Designing a minibinder against an RNA 2',3'-cyclic phosphodiesterase

The surface that the binder covered was a spread of strands and loops, where aromatic and aliphatic side chains lay among arginines and lysines. It belonged to the RNA 2',3'-cyclic phosphodiesterase from Ignavibacteriota. All structures here were predicted, and every binding outcome was computed from them rather than measured.

Target sequence: MIRLFVALEIPEDVISVVLSERDKIFGGENSIRWEPKEKLHITIKFLGDTKDLLVEQISQELELLVKKTKPFKLELNKFGVFRRGGDPKILWVGMKESKWLSNFVDEIEESFCKFGYPKEERKFKPHVTLLRFRGGENTEKILNLLEVNLPSLSFNAKKVSLFQSELKQTGSVYSELKSFLIEK

Starting binder, 72 residues: QDEVVFSDPNDREAYHIARRVLREQGPDAAAIRRAVRRRMGLERVSQKQLDDLIIFAAEMLGEDELVRIIRQ

The predicted pose of the binder on its target:
Amino acid sequence: MIRLFVALEIPEDVISVVLSERDKIFGGENSIRWEPKEKLHITIKFLGDTKDLLVEQISQELELLVKKTKPFKLELNKFGVFRRGGDPKILWVGMKESKWLSNFVDEIEESFCKFGYPKEERKFKPHVTLLRFRGGENTEKILNLLEVNLPSLSFNAKKVSLFQSELKQTGSVYSELKSFLIEK
Amino acid sequence: QDEVVFSDPNDREAYHIARRVLREQGPDAAAIRRAVRRRMGLERVSQKQLDDLIIFAAEMLGEDELVRIIRQ
Repeated sequence: MIRLFVALEIPEDVISVVLSERDKIFGGENSIRWEPKEKLHITIKFLGDTKDLLVEQISQELELLVKKTKPFKLELNKFGVFRRGGDPKILWVGMKESKWLSNFVDEIEESFCKFGYPKEERKFKPHVTLLRFRGGENTEKILNLLEVNLPSLSFNAKKVSLFQSELKQTGSVYSELKSFLIEK
Repeated sequence: QDEVVFSDPNDREAYHIARRVLREQGPDAAAIRRAVRRRMGLERVSQKQLDDLIIFAAEMLGEDELVRIIRQ
């Protein structure tokens, strides 16, 4: 059994701008447990525990879905926070609504039912996780990021990947099992 | 409005297992920990790291009972 998810890549130049804006406030601060640069992504679908024998079939289906997808743009546009009971839990970068992304997610949700993955019942809320609040952080200082006006960061959705997630003593480690390019 | 979103597949899976055990077997922290470890293959993960995983997921979904059970 391996834990899988499908994610869309964020180009390095876009990530660099996001991190530059963050570091204007937090440059030199090393006590904040930011998600590492290499883990920044847009999650499309969590698959959870998956039998190893299904990985090839899932990869083949994802490849077919990506091949029929026309290129589209995404636009990161703000910092935000998800809260529970008033407490911040996830600090993120959000994006403008995209019908193309929503349609791609819907196609994956529909197609992956045959592997036993139920459709996600919650509204799809695309985002890039920057920080998980675990307790003990200087929350007030970290939430100052919400006051930053992120420049609009447009990019082409280009690479869709199937990742394995392992929980190690150092935290979650992602391994790219397969990737596919959205081509012209 | 439910605005809770999982951001990591380990959080999501740990929550689903823990909630199932709580519903089926009751408020038994040891049973919850054993099930999460076994089903997710987390034999090498410390109890602190395991508990942090379960607590983070439970707090995201407002499952205060799960948080209390694990924090005891």

Each trial made substitutions in the best binder so far, called the parent.

Trial 1 put asparagine in place of Glu13 and leucine in place of Gln49, after which the binder was predicted to bind about as before. Asn13 replaced a like-charge approach to target Asp49 with a hydrogen bond, while Leu49 gave up a hydrogen bond to the backbone of target Lys168. The effects may have cancelled, and the parent stayed.

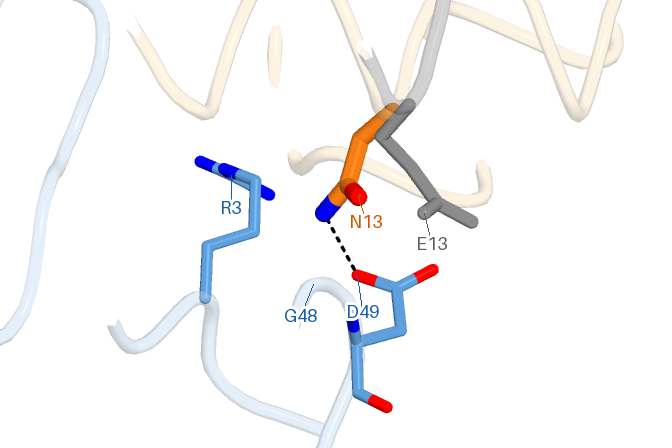
Asparagine in place of Glu13 is shown with target Arg3, Gly48 and Asp49, the old side chain gray, the new one orange and the target's residues blue. In every panel, a dashed line is a polar contact in that particular model; the description keeps to bonds found in a majority of the models.

In trial 2, with tyrosine in place of Arg12 and arginine in place of Gly41, the predicted interaction was greatly strengthened. Tyr12, in helix 1, kept the contact with target Phe46 and extended it to Gly48. Arg41, in helix 2, formed a salt bridge to target Asp49 and a hydrogen bond to the Met1 backbone, where glycine had no steady partner. Either could explain the gain, and both were carried forward.

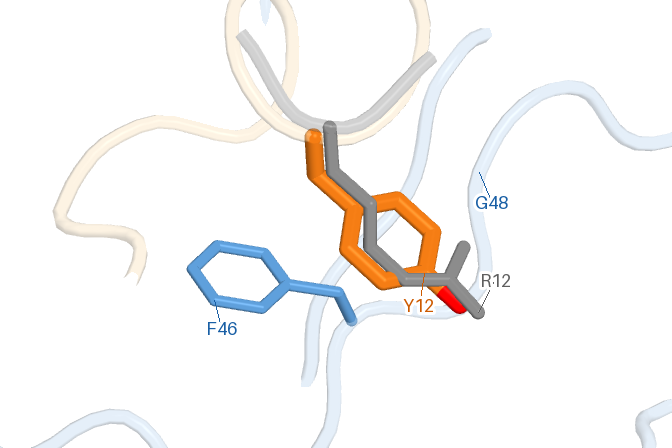
Tyrosine in place of Arg12, with target Phe46 and Gly48.

With glutamate in place of Asp8 and phenylalanine in place of Leu42, predicted binding in trial 3 trailed the parent's. Glu8 retained the hydrogen bonds to target Ser172 and Tyr174, and Phe42 met target Leu167 as leucine had. The contacts gave no clear reason for the decline, and the pair was dropped.

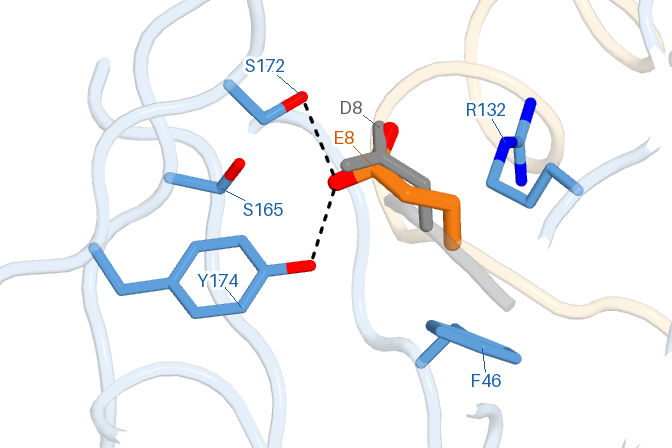
Glutamate in place of Asp8, with target Arg132, Ser172 and Tyr174.

After trial 4 put leucine in place of Phe6 and alanine in place of Leu53, the binder was expected to bind more loosely. Leu6, in the opening loop, still touched target Phe46, though perhaps less well than a ring could. Position 53 only grazed the target before and after. Neither substitution was kept.

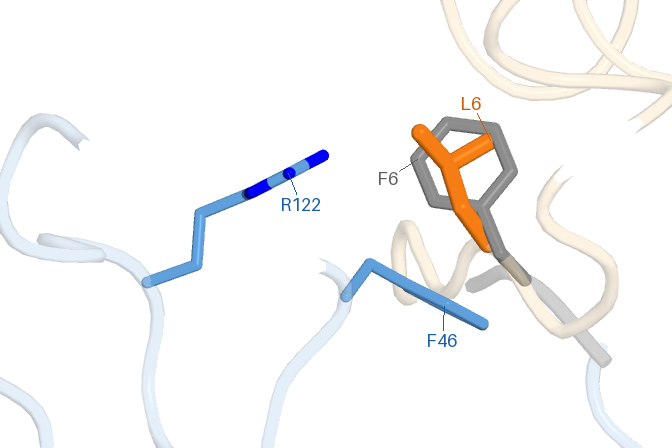
Leucine in place of Phe6, with target Phe46 and Arg122.

In trial 5, with asparagine in place of Ser7 and methionine in place of Leu53, the modelled interaction was greatly weakened. Asn7 lost serine's hydrogen bond to target Arg132, although its backbone bonded to target Tyr174. Met53 rested more fully against target Leu167. The loop may have accommodated the larger residue poorly, and the parent stayed.

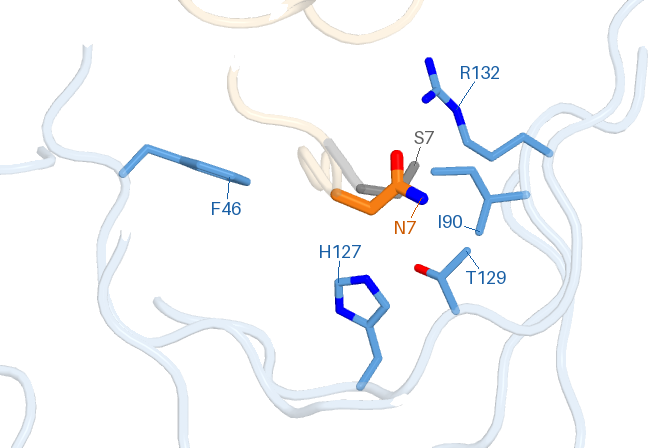
Asparagine in place of Ser7, with target Thr129 and Arg132.

Trial 6 put glutamine in place of Val4, lysine in place of Leu42 and arginine in place of Lys48, and predicted binding surpassed the parent's. Gln4 lay against target Arg122, replacing a backbone hydrogen bond. Lys42 let go of target Leu167, and position 48 had no steady contact either way. Elsewhere, binder Asp2 gained a salt bridge to target Arg84. No single cause stood out, and all three were carried forward.

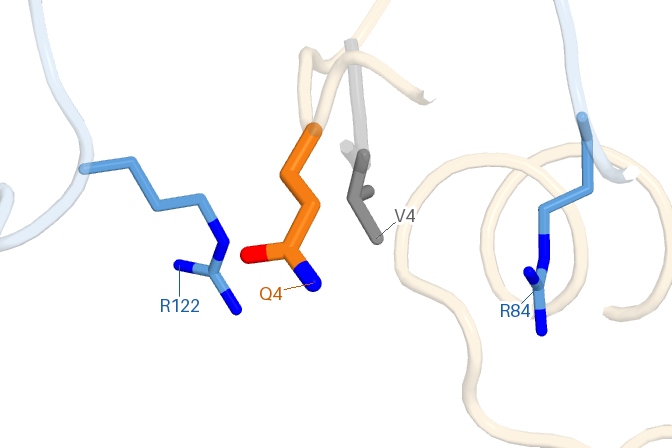
Glutamine in place of Val4, with target Arg84 and Arg122.

After trial 7 put arginine in place of Gln47 and glutamate in place of Gln49, both in helix 3, the binder was predicted to bind tighter. Glu49 traded the hydrogen bond to target Lys168 for a salt bridge to target Arg33, while position 47 remained without a steady partner. The new charge pair was a plausible cause, though it was not tested alone. This variant became the parent.

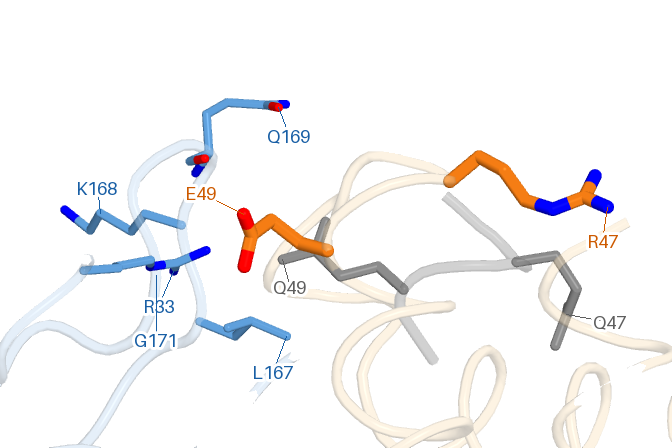
Glutamate in place of Gln49 and arginine in place of Gln47, with target Arg33, Lys168 and Gln169.

In trial 8, with methionine in place of Phe6 and arginine in place of Phe56, the computed interaction was much weakened. Met6 still reached target Phe46, but Arg56, in helix 3, lost the ring's contacts with target Lys89, Ile90 and Arg132. A positive charge probably suited those basic neighbours poorly. The parent stayed.

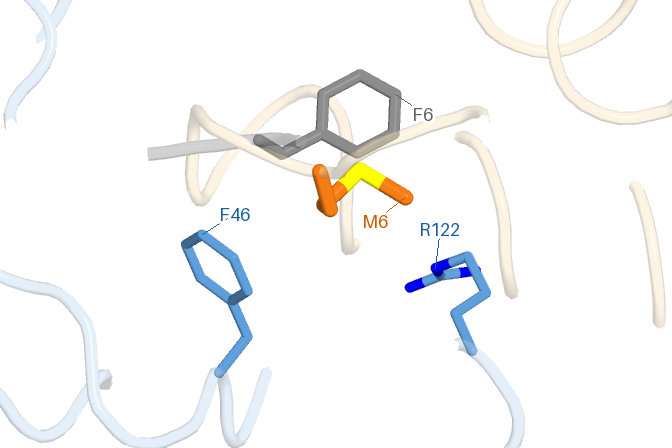
Methionine in place of Phe6, with target Phe46 and Arg122.

With proline in place of Val45 and aspartate in place of Phe56, predicted binding in trial 9 fell far behind the parent's. Pro45 only brushed target Leu167, where valine had rested. Asp56 formed salt bridges to target Arg84 and Arg132 but left Lys89 and Ile90, suggesting that charge pairing could not repay the lost nonpolar contact. Both were discarded.

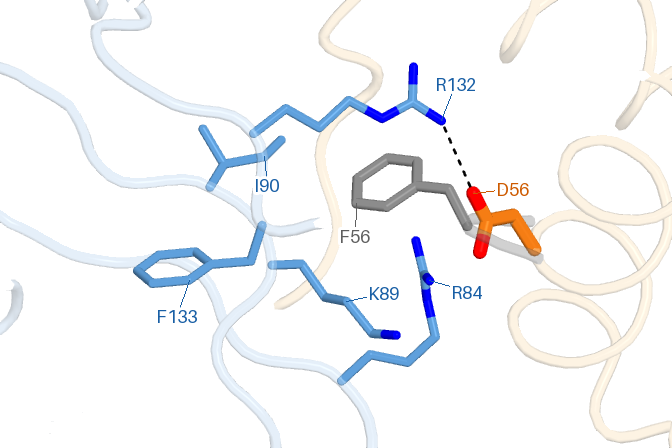
Aspartate in place of Phe56, with target Arg84, Lys89, Ile90 and Arg132.

After trial 10 put arginine in place of Ser7 and aspartate in place of Glu49, the binder was expected to bind far more loosely. In this parent, Ser7 hydrogen-bonded to target Thr129 and, through its backbone, to target His41 and Thr43. Arg7 lost those bonds and brought its charge near target Arg132 and Arg134. Asp49, perhaps too short, lost the bridge to target Arg33. Neither was kept.

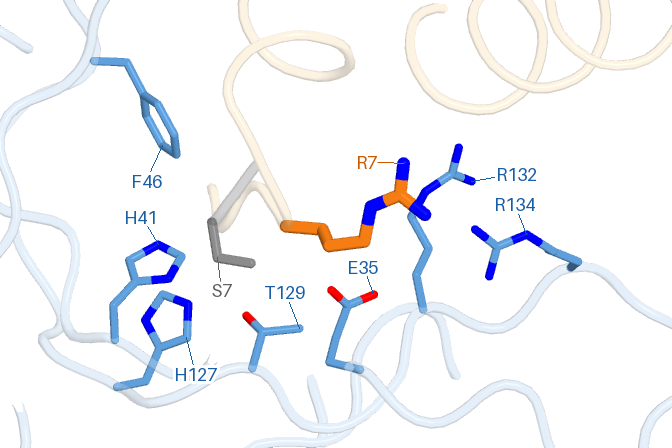
Arginine in place of Ser7, with target His41, Thr129, Arg132 and Arg134.

In trial 11, with proline in place of Glu3 and aspartate in place of Phe56, the predicted interaction was sharply weakened. Glu3 had leaned on target Lys125, and the Phe56 ring was again missing from its patch. The variant could not be placed reliably, so its contacts were unknown, and it was dropped.

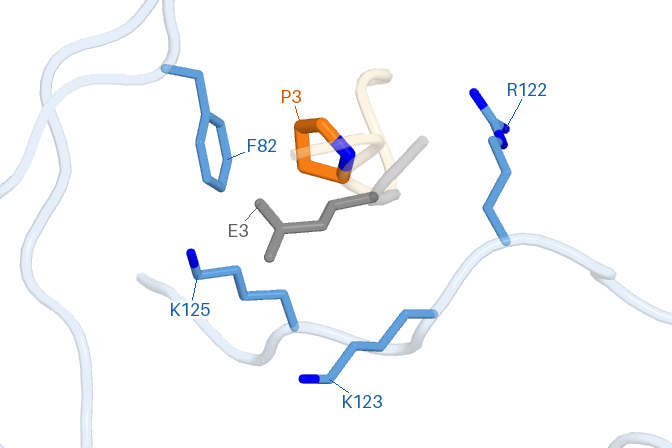
Proline in place of Glu3, with target Phe82, Lys123 and Lys125.

With arginine in place of Tyr12 and isoleucine in place of Glu49, modelled binding in trial 12 trailed the parent's by a wide margin. Tyr12 had touched target Phe46 and hydrogen-bonded to target Glu120, and isoleucine could not reproduce the bridge to target Arg33. An uncertain structure left any explanation tentative, and the parent stayed.

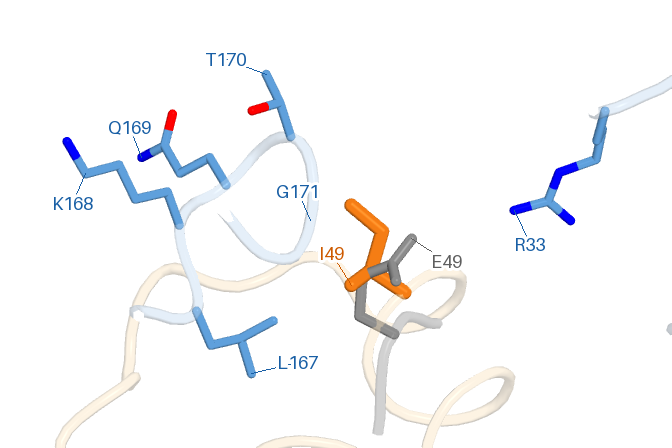
Isoleucine in place of Glu49, with target Arg33 and Gln169.

After trial 13 put glycine in place of Asp2 and glutamine in place of Glu43, the binder was predicted to bind much as before. Gly2 kept the backbone-to-backbone bond with target Lys123, which needed no side chain. Gln43 exchanged a salt bridge to target Arg3 for a hydrogen bond to the backbone of target Leu167, apparently an even trade. Neither was adopted.

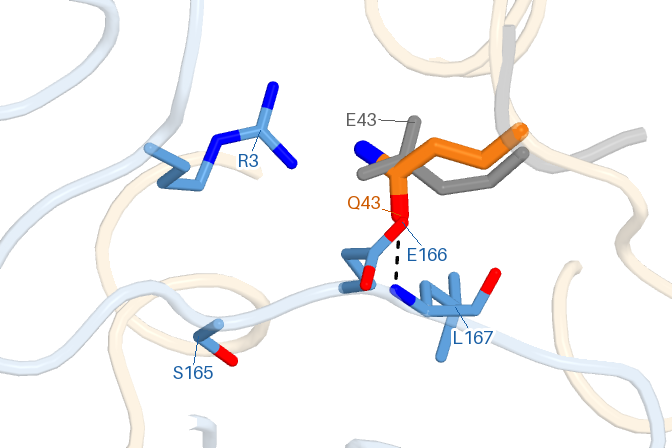
Glutamine in place of Glu43, with target Arg3, Glu166 and Leu167.

In trial 14, with tryptophan in place of Gln1 and histidine in place of Phe6, the computed interaction was greatly weakened. Gln1 had only skimmed the target, whereas Phe6 had lain against target Phe46, for which the more polar histidine may have been a poor partner. No dependable arrangement emerged to check this, and the parent stayed.

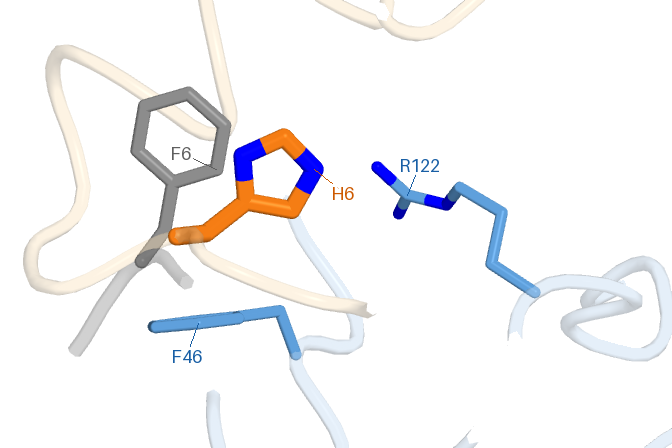
Histidine in place of Phe6, with target Phe46 and Arg122.

With tryptophan in place of Glu43 and glutamine in place of Asp52, predicted binding in trial 15 fell far short of the parent's. Glu43 had paired with target Arg3, and Asp52 with target Arg132 and Arg134. Since trial 13 had tolerated a neutral residue at 43, tryptophan's bulk or the loss of Asp52 seemed the likelier cause, although the new contacts could not be established. Both were dropped.

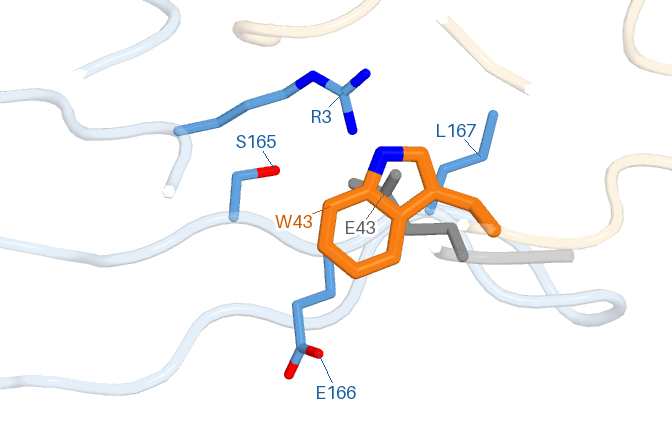
Tryptophan in place of Glu43, with target Arg3 and Leu167.

After trial 16 put glycine in place of both Glu13 and Glu49, the binder was expected to bind much more loosely. Glu13 had made only glancing contact, but Glu49 had held target Arg33. Glycine may also have destabilized both helices. The variant's position on the target was uncertain, and the parent stayed.

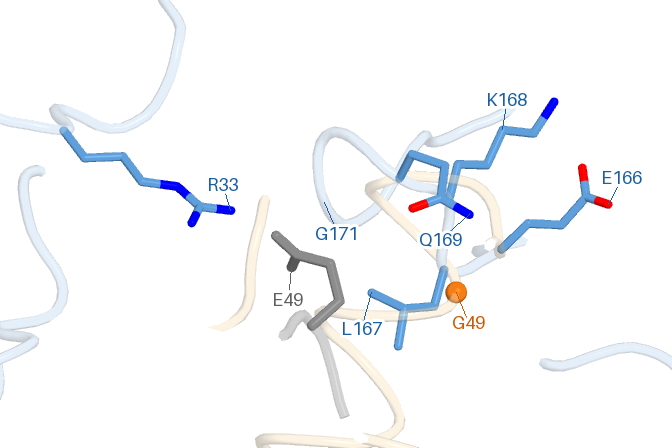
Glycine in place of Glu49, with the variant laid onto the parent's pose beside target Arg33 and Gln169.

In trial 17, with tyrosine in place of both Gln4 and Pro9, the predicted interaction was greatly weakened. Tyr4 moved from target Phe46, Glu120 and Arg122 to target Phe82 and Ile90, and the loop lost its backbone bonds to target Lys123. Tyr9 kept most of proline's neighbours, so the displaced loop may have been the cost, whichever substitution caused it. Neither was kept.

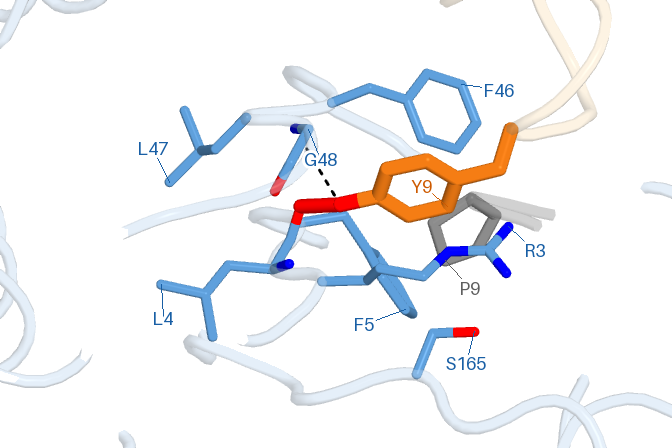
Tyrosine in place of Pro9, with target Arg3, Phe5, Phe46, Gly48 and Ser165.

The best design was therefore that of trial 7, predicted to bind far better than the start. It carried Gln4, Tyr12, Arg41, Lys42, Arg47, Arg48 and Glu49. Its interface was modelled with confidence, although Arg41 no longer made steady contact.

Final binder: QDEQVFSDPNDYEAYHIARRVLREQGPDAAAIRRAVRRRMRKERVSRRELDDLIIFAAEMLGEDELVRIIRQ

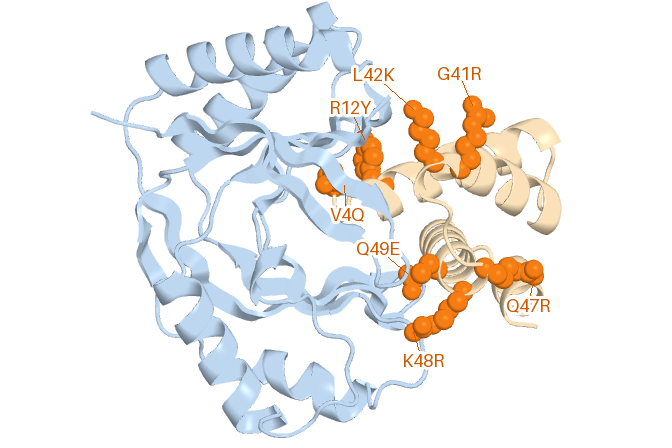
The whole final complex, with the target pale blue, the binder pale orange and the side chains that differ from the start as orange spheres.

The predictions favored a binder that covered the target's nonpolar patches and offered acids to its basic residues. On the binder, that meant aromatic rings at 6 and 12 against target Phe46, phenylalanine at 56 against target Lys89, Ile90 and Arg132, and aliphatic residues at 45 and 53 beside target Leu167. It meant glutamate at 49 for target Arg33 and probably aspartate at 52 for target Arg132 and Arg134. It also meant a closely fitted stretch from Gln4 to Asn10, with a small hydrogen-bonding serine at 7, aspartate at 8 and proline at 9. The predictions disfavored larger residues at 7 to 9, either charge at 56, replacement of Phe6, and glycine at helical positions 13 and 49. Because substitutions always came in groups, each of these preferences remained an inference.